Nanobody substitutions against a Campylobacterales specificity domain

The binder covered a patch of loops, strands and a short helical stretch on a type I restriction modification DNA specificity domain-containing protein from Campylobacterales. The patch combined a proline-containing loop and an exposed aromatic ring with charged and polar neighbours. All structures and binding outcomes here came from computation, not measurement.

Target sequence: MIGPLSSQLNAIKWGEFRLGDLFEIEKTLSFNKDALTQGEDYDYITRTSQNQGVLQTTGFVNAENLNPPFTWSLGLLQMDFFYRKKSWYAGQFMRKITPKTEIENKINSRTAHYFTTLLNALKRPLLSVLVRDIDKTFRE

Starting nanobody (VHH): DVQLQASGGGSVQAGGSLRLSCVASQNIDSFLAMGWYRQVPGSQRERVALIAATVGFYAGSVEGRFTISRDNAKNSIYLQMNNLKPEDSAVYYCRARDDNNYWGQGTQVTVSS

The predicted pose of the binder on its target:
Amino acid sequence: MIGPLSSQLNAIKWGEFRLGDLFEIEKTLSFNKDALTQGEDYDYITRTSQNQGVLQTTGFVNAENLNPPFTWSLGLLQMDFFYRKKSWYAGQFMRKITPKTEIENKINSRTAHYFTTLLNALKRPLLSVLVRDIDKTFRE
Amino acid sequence: DVQLQASGGGSVQAGGSLRLSCVASQNIDSFLAMGWYRQVPGSQRERVALIAATVGFYAGSVEGRFTISRDNAKNSIYLQMNNLKPEDSAVYYCRARDDNNYWGQGTQVTVSS
């Protein structure tokens, strides 16, 4: 589902393309870490920059909140992109970044690293687009 | 070295059902995910469904109508396609992923109105 913040992200220029031309950007369904179960099958991803966004591992929680593999997580605090080779769960203020068909077939373990570098090079322009919305939402 | 054999395509009238099968040459537990894609001539392949472990993920256009499943004992995944529509007509391809991508041969699905 595309929301207003996702529309702003889609408009970010990336060379001759907009980010939304190559990737689908969607809100994630979130839950508190108290809902996590025992296990190591899935990463629980928060908006921290540490440990590639992984707060802890978890077992299965539910199918509804599970994000598909081969996507990137984007934390809206620091605008860090991390590649998720495996299915993952999200905390609050996360986005799921899914490659569109134009580039999906070009993504494997090696090229995912390359795309992660390119996506993270967008951090400065993304922060400039989102600063007003973040400031309005979190006046602290 | 990984071989994927897709089958089960055919012709059906709108509203009908088909079940696609994809058999892998190795244990499918070794893949991070498997899935189905489809392609209409002149267009790029599009994602239809993906299964990772026991959880299926679907394109919005097929959600509620298609179900992906797996049978580890038969090294197979399946795509149950119900309430088929003419726009579902395409060549369907099976895909498996670990650190690499593996594609099967396509199987034609044709839905007539």

Numbering runs sequentially along each chain and follows no antibody scheme. Substituted positions always belong to the binder, and the residues they contact belong to the target. Each design was built on the best one so far, called the current lead.

The first design changed F to L at position 57 (CDR2), R to V at 97 and D to L at 99 (both CDR3). F57 had lain along the target's L66 to P69 loop, R97 had contacted F70 and the I107 backbone, and D99 had paired with K85 and hydrogen-bonded to S109. Predicted affinity fell sharply against the starting nanobody, which remained the lead. No reliable pose emerged, perhaps because a ring and two charged anchors disappeared together.

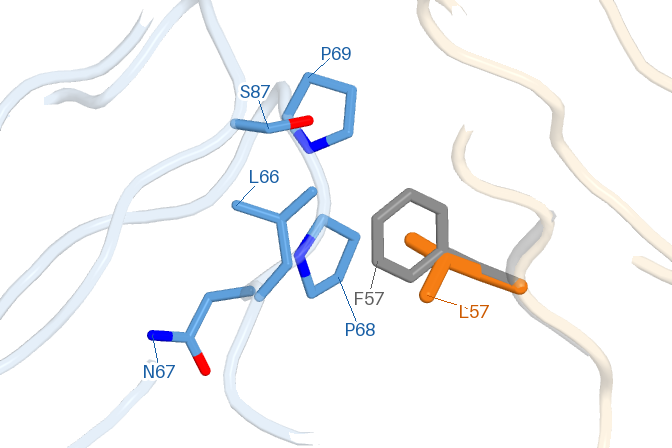
F to L at 57 on the earlier design's pose, near target L66 to P69 and S87, with the old side chain gray, the new one orange and target residues blue. In every panel, a dashed line is a polar contact in that particular model; a bond that most other predictions lack is treated as absent in the text.

Next came L to D at position 32 (CDR1), V to A at 55 (CDR2) and N to D at 100 (CDR3). L32 had rested against target F70 and K85, V55 against L66, and N100 had no stable partner. The result was a tighter predicted binder, which became the current lead. D32 kept F70 and formed a salt bridge with K85, A55 settled against Y42, and D100 grazed N108. Binder T54 also gained a hydrogen bond to target Y42. An acid facing a lysine plausibly helped, though the substitutions were not separated.

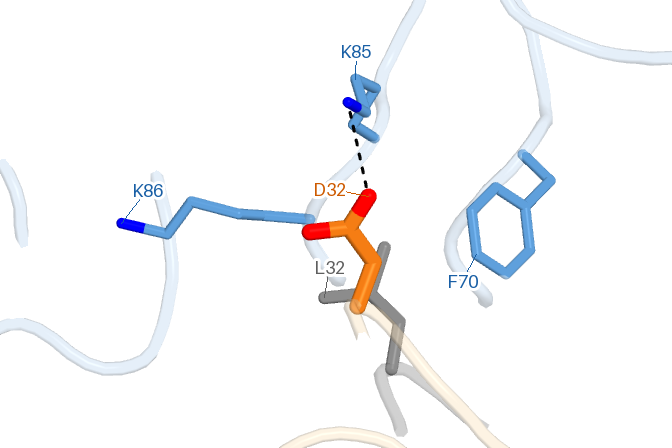
L to D at 32, with target F70, K85 and K86.

The third design combined F to L at position 57 with R to Q at 95 (CDR3). F57 had covered the proline loop and target S87, while R95 had formed a salt bridge with E104. Modeling suggested a large loss of affinity, and the lead was kept. L57 reached only L66 and P68, and Q95 found no lasting partner. Leucine probably offered too little flat surface to span the loop.

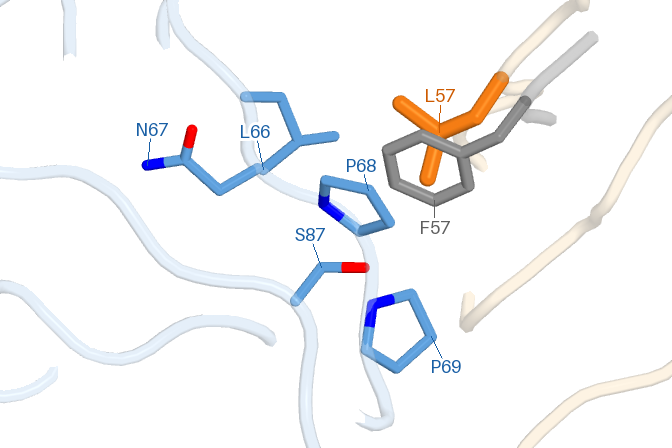
F to L at 57, with target L66 to P69 and S87.

The same contacts were at stake with F to D at position 57 and R to T at 95. This design was expected to bind far more loosely than the current lead. D57 retained only P68 and P69, T95 made no consistent contact, and binder L50 and A52 came off target P69. A carboxylate seemed poorly suited to covering nonpolar proline rings.

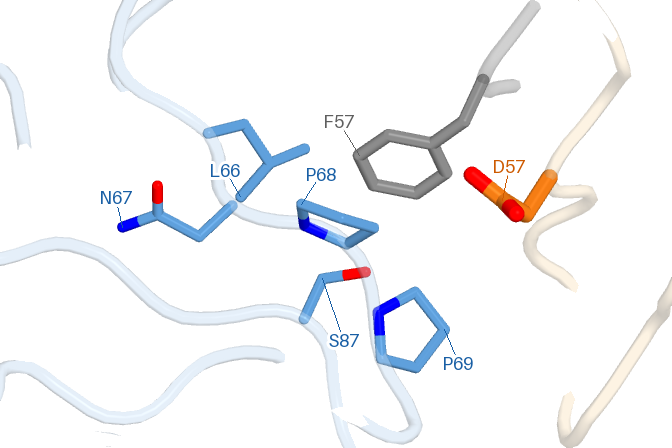
F to D at 57, with target L66 to P69 and S87.

Another design took F to Y at position 57, on the proline loop, and R to K at 97, where arginine had contacted target F70, E104 and the I107 backbone. It was predicted to underperform the current lead by a wide margin. Y57 still covered the loop and hydrogen-bonded to S87, while K97 kept F70 and I107 but missed E104. Nearby CDR2 contacts with target F70, D41 and Y42 disappeared. The added hydroxyl may have displaced CDR2, or lysine may have lacked arginine's reach.

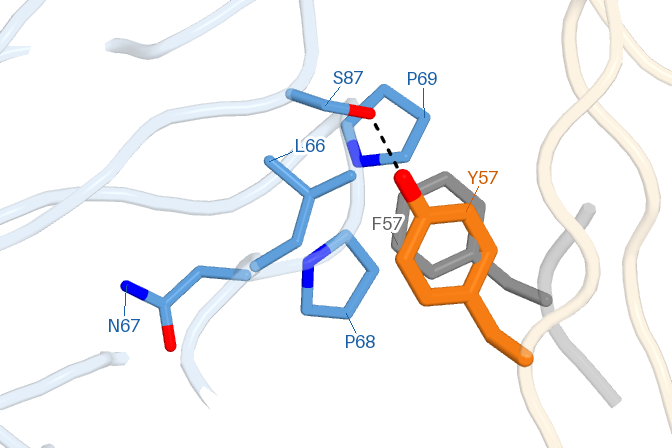
F to Y at 57, with target L66 to P69 and S87.

The sixth design introduced D to Y at position 32, D to S at 99 and D to G at 100. D32 and D99 had both paired with target K85, D32 also touching F70 and D99 bonding to S109, while D100 had skimmed N108. Computed affinity dropped steeply relative to the lead. Y32 lay against F70 and K85, S99 only brushed N108 and S109, and G100 had no regular contact. Losing both salt bridges to K85 and the S109 bonds was a likely cause.

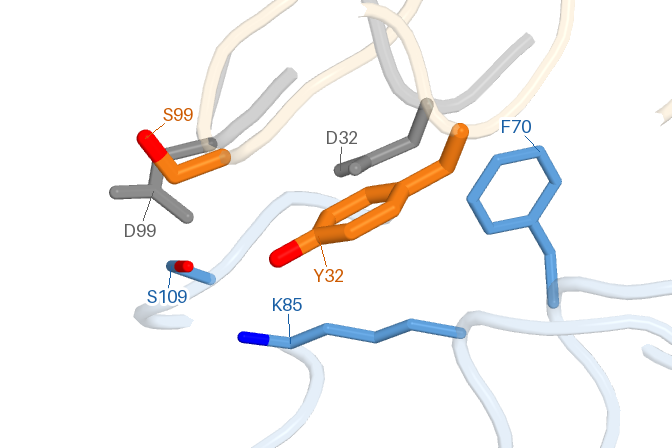
D to S at 99 and D to Y at 32, with target F70, K85 and S109.

A to P at position 33 (CDR1) was then combined with L to N at 50 (CDR2) and F to V at 57. A33 had touched target F70, L50 both P69 and F70, and F57 the proline loop. The resulting binder was predicted to be much looser than the lead. It had no dependable pose to inspect, but a polar amide and a short valine would probably cover this hydrophobic patch poorly.

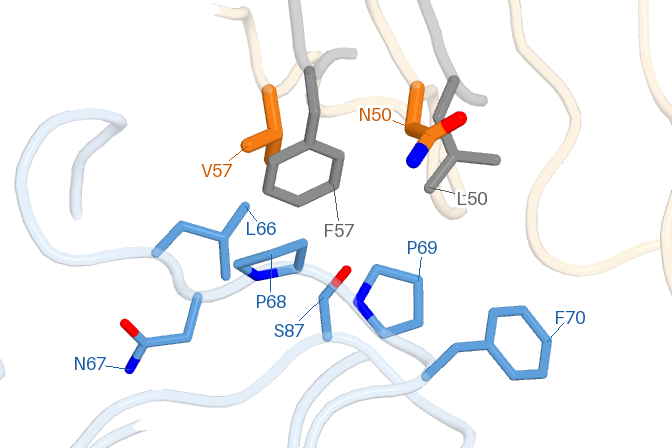
F to V at 57 and L to N at 50, with target L66 to F70 and S87.

The eighth design carried D to L at position 32, T to S at 54 (CDR2) and R to I at 97. D32 had contacted target F70 and K85, T54 had hydrogen-bonded to Y42, and R97 had linked F70, E104 and I107. Modeling indicated lower affinity, so the lead stood. L32 touched the same residues without a salt bridge, S54 hardly reached Y42, and I97 held only F70. Hydrophobic contact apparently could not replace the polar bonds.

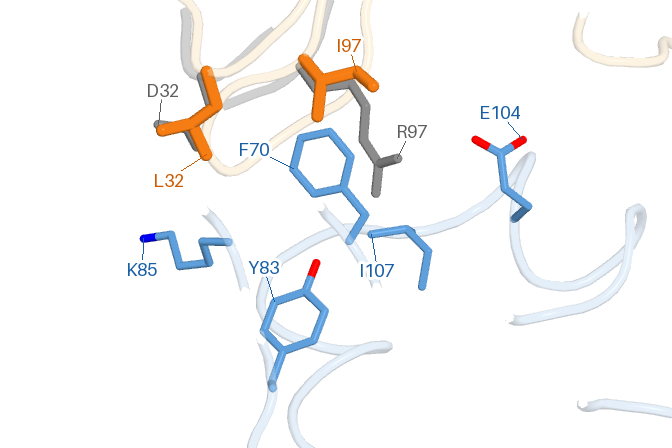
R to I at 97 and D to L at 32, with target F70, Y83, K85, E104 and I107.

T to S at position 54 was also paired with A to G at 33, altering the residues that had bonded to target Y42 and leaned on F70, respectively. This design was predicted to bind more tightly and became the current lead, carrying both substitutions forward. G33 and S54 only grazed their partners, but binder D32 now packed against target K85, R47 regained a salt bridge to E104, and R95 bonded to the N105 backbone. Removing two methyl groups may have let the binder settle more comfortably.

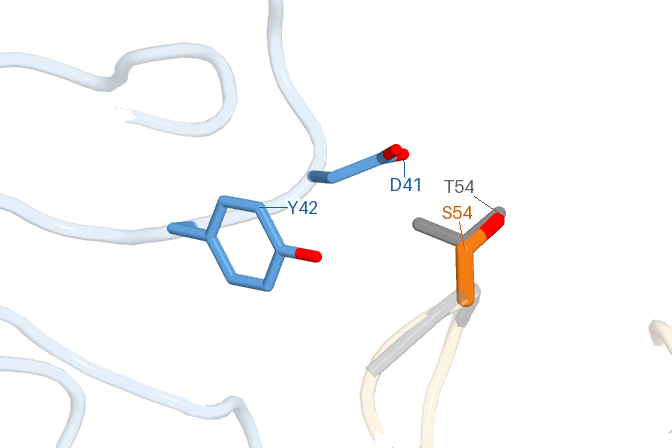
T to S at 54, with target D41 and Y42.

The tenth design changed G to D at position 33, A to L at 52 (CDR2) and R to L at 97. G33 had sat near target F70, A52 against P69, and R97 had engaged F70, Y83, E104 and I107. It was expected to fall far short of the current lead. The pose was unresolved; crowding at two small positions and loss of the arginine's bonds were both plausible causes.

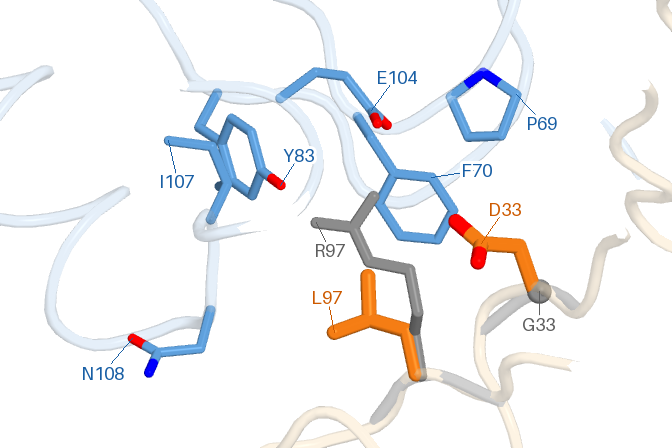
R to L at 97 and G to D at 33 on the earlier design's pose, with target P69, F70, Y83, E104, I107 and N108.

Next were D to L at position 32, G to A at 33 and N to Y at 101 (CDR3). D32 had paired with target K85, G33 had skimmed F70, and N101 had bonded to the I107 backbone. Predicted affinity decreased greatly against the lead. L32 and A33 rested on F70, but position 32 lost its salt bridge. Y101 lay against N105 and N108 and bonded to the N105 backbone, while binder R95 lost its bonds to N105 and I107. The bulky ring may have disturbed the CDR3 network.

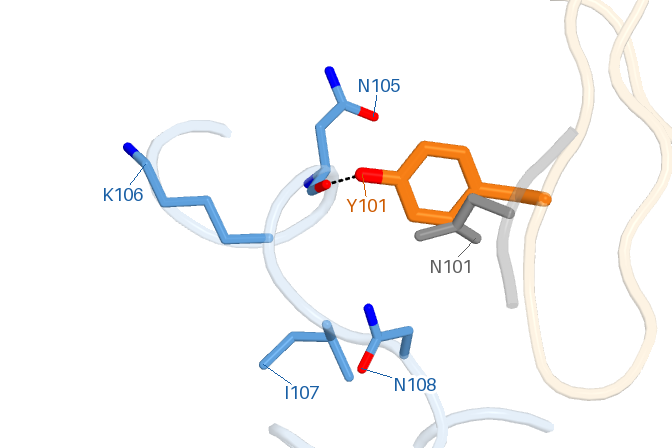
N to Y at 101, with target N105 to N108.

D to S at position 32 was evaluated with R to V at 95. D32 had contacted target F70 and K85, and R95 had paired with E104 and bonded to the E104, N105 and I107 backbones. The binder was predicted to be about as tight as the current lead, which was retained. S32 still touched F70 and K85, V95 had no persistent contact, and binder D98 formed a salt bridge with K85, possibly compensating for D32. R95 thus appeared dispensable here, pointing toward position 57 in the third and fourth designs.

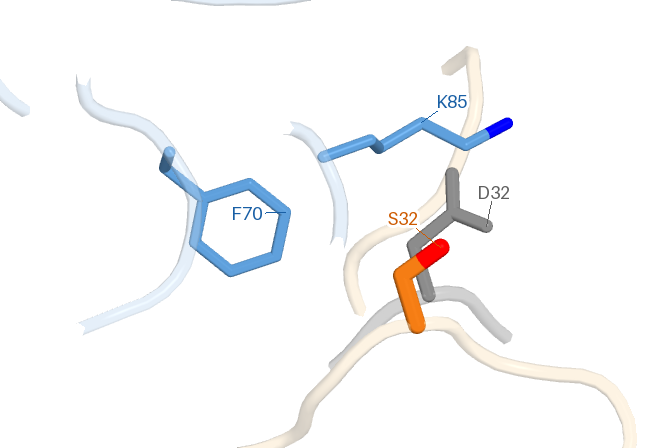
D to S at 32, with target F70 and K85.

Another design made S to T at position 54 and A to G at 55. Both old residues had lightly touched target Y42, and A55 also L66. Modeling suggested that the binder lost affinity relative to the lead. T54 packed against D41 and Y42 and bonded to S87, while G55 lost contact. Binder A52 left target P69, and D99 lost its salt bridge to K85, so the local gains may have come with a less favorable seating.

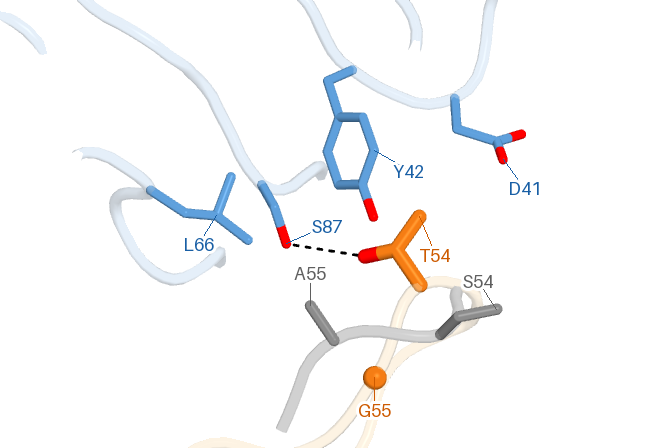
S to T at 54 and A to G at 55, with target D41, Y42, L66 and S87.

A CDR3 design combined R to Y at position 95, D to E at 99 and N to D at 101. R95 had engaged target E104, N105 and I107, D99 had held K85 and S109, and N101 the I107 backbone. Predicted binding was far looser than for the current lead. Y95 had no stable partner, E99 scarcely met S109, and D101 moved to N108 and S109. Binder Y37 also lost target E104. Glutamate may have been too long to reproduce aspartate's bonds.

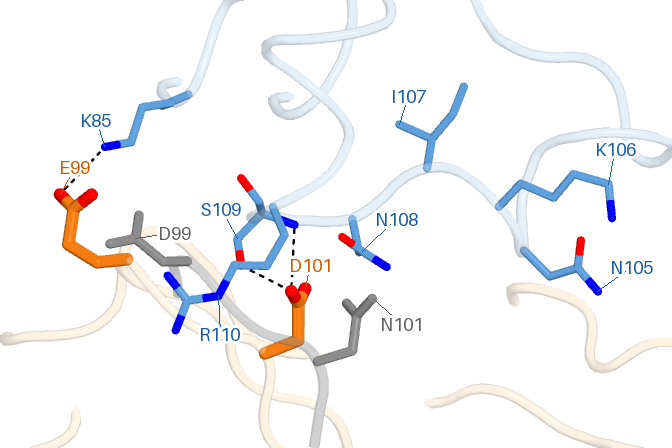
N to D at 101 and D to E at 99, with target K85 and N105 to R110.

In CDR2, L to F at position 50, S to W at 54 and F to Y at 57 were tried together. L50 had covered target P69 and F70, S54 had brushed Y42, and F57 had spanned the proline loop. The design was predicted to trail the lead considerably. F50 kept its partners, W54 found none, and Y57 bonded to S87 but lost L66 and N67. The extra bulk may have shifted the binder, since its R97 and D99 also lost their salt bridges.

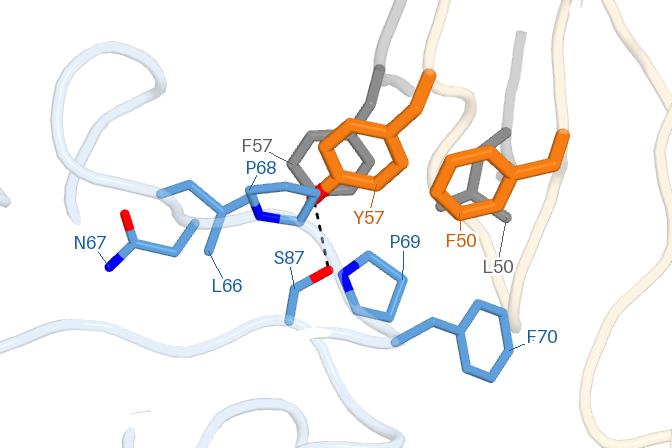
F to Y at 57 and L to F at 50, with target L66 to F70 and S87.

A further design changed A to G at position 52, R to K at 97 and D to Y at 99. A52 had touched target P69, R97 had engaged F70, Y83, E104 and I107, and D99 had held K85 and S109. Computed affinity fell well below the lead's. G52 left P69, K97 kept only F70 and I107, and Y99 lay against Y83, K85, N108 and S109 without aspartate's polar bonds. Broader packing apparently did not repay the lost pairings.

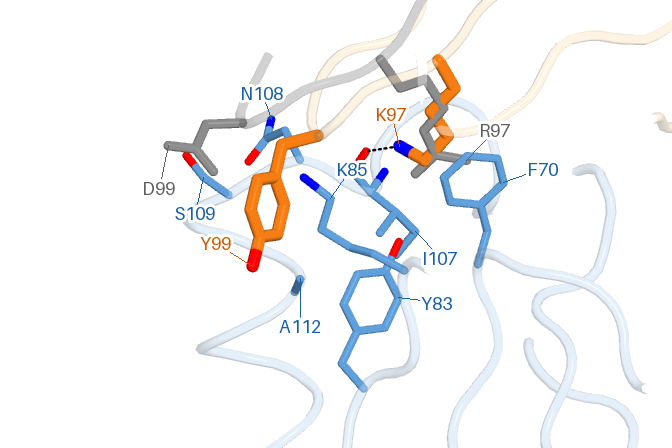
D to Y at 99 and R to K at 97, with target F70, Y83, K85, I107 to S109 and A112.

The best design overall was the ninth, carrying D32, G33, S54, A55 and D100. It had a confidently modelled interface and was predicted to bind far better than the starting nanobody.

Final sequence: DVQLQASGGGSVQAGGSLRLSCVASQNIDSFDGMGWYRQVPGSQRERVALIAASAGFYAGSVEGRFTISRDNAKNSIYLQMNNLKPEDSAVYYCRARDDDNYWGQGTQVTVSS

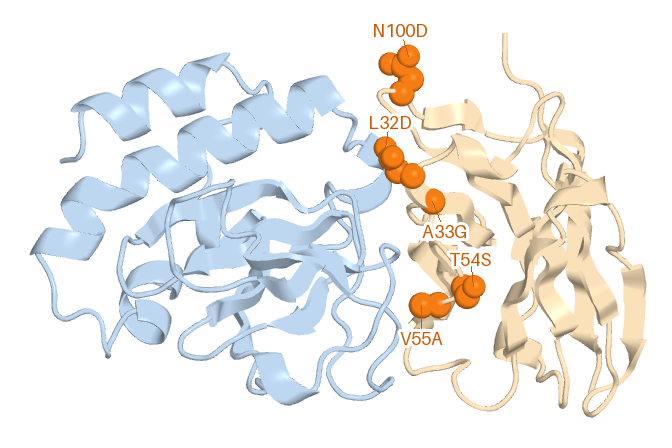
The final complex, with the target pale blue, the binder pale orange and side chains that differ from the start as orange spheres.

The predictions favored a nonpolar cover for the target's L66 to F70 stretch, supplied by binder F57, L50 and A52. Beside it, they favored binder R97 reaching target F70, Y83, E104 and I107, and binder D99 joining target K85 and S109. Every design that replaced F57, R97 or D99 fared worse, even with similar side chains, although none of these substitutions was tested alone. Binder Y37 and R47 also engaged target E104, and N101 bonded to the I107 backbone. R95 seemed replaceable despite its many bonds.

Elsewhere in the binder, the predictions favored an acid at 32 facing target K85, with serine tolerated when D98 took over the pairing, and small residues at 33, 54 and 55, though glycine at 55 appeared in a weaker design. They argued against added bulk in CDR2, a shorter or more polar residue at 57, and trading the charged anchors at 97 and 99 for hydrophobic contact.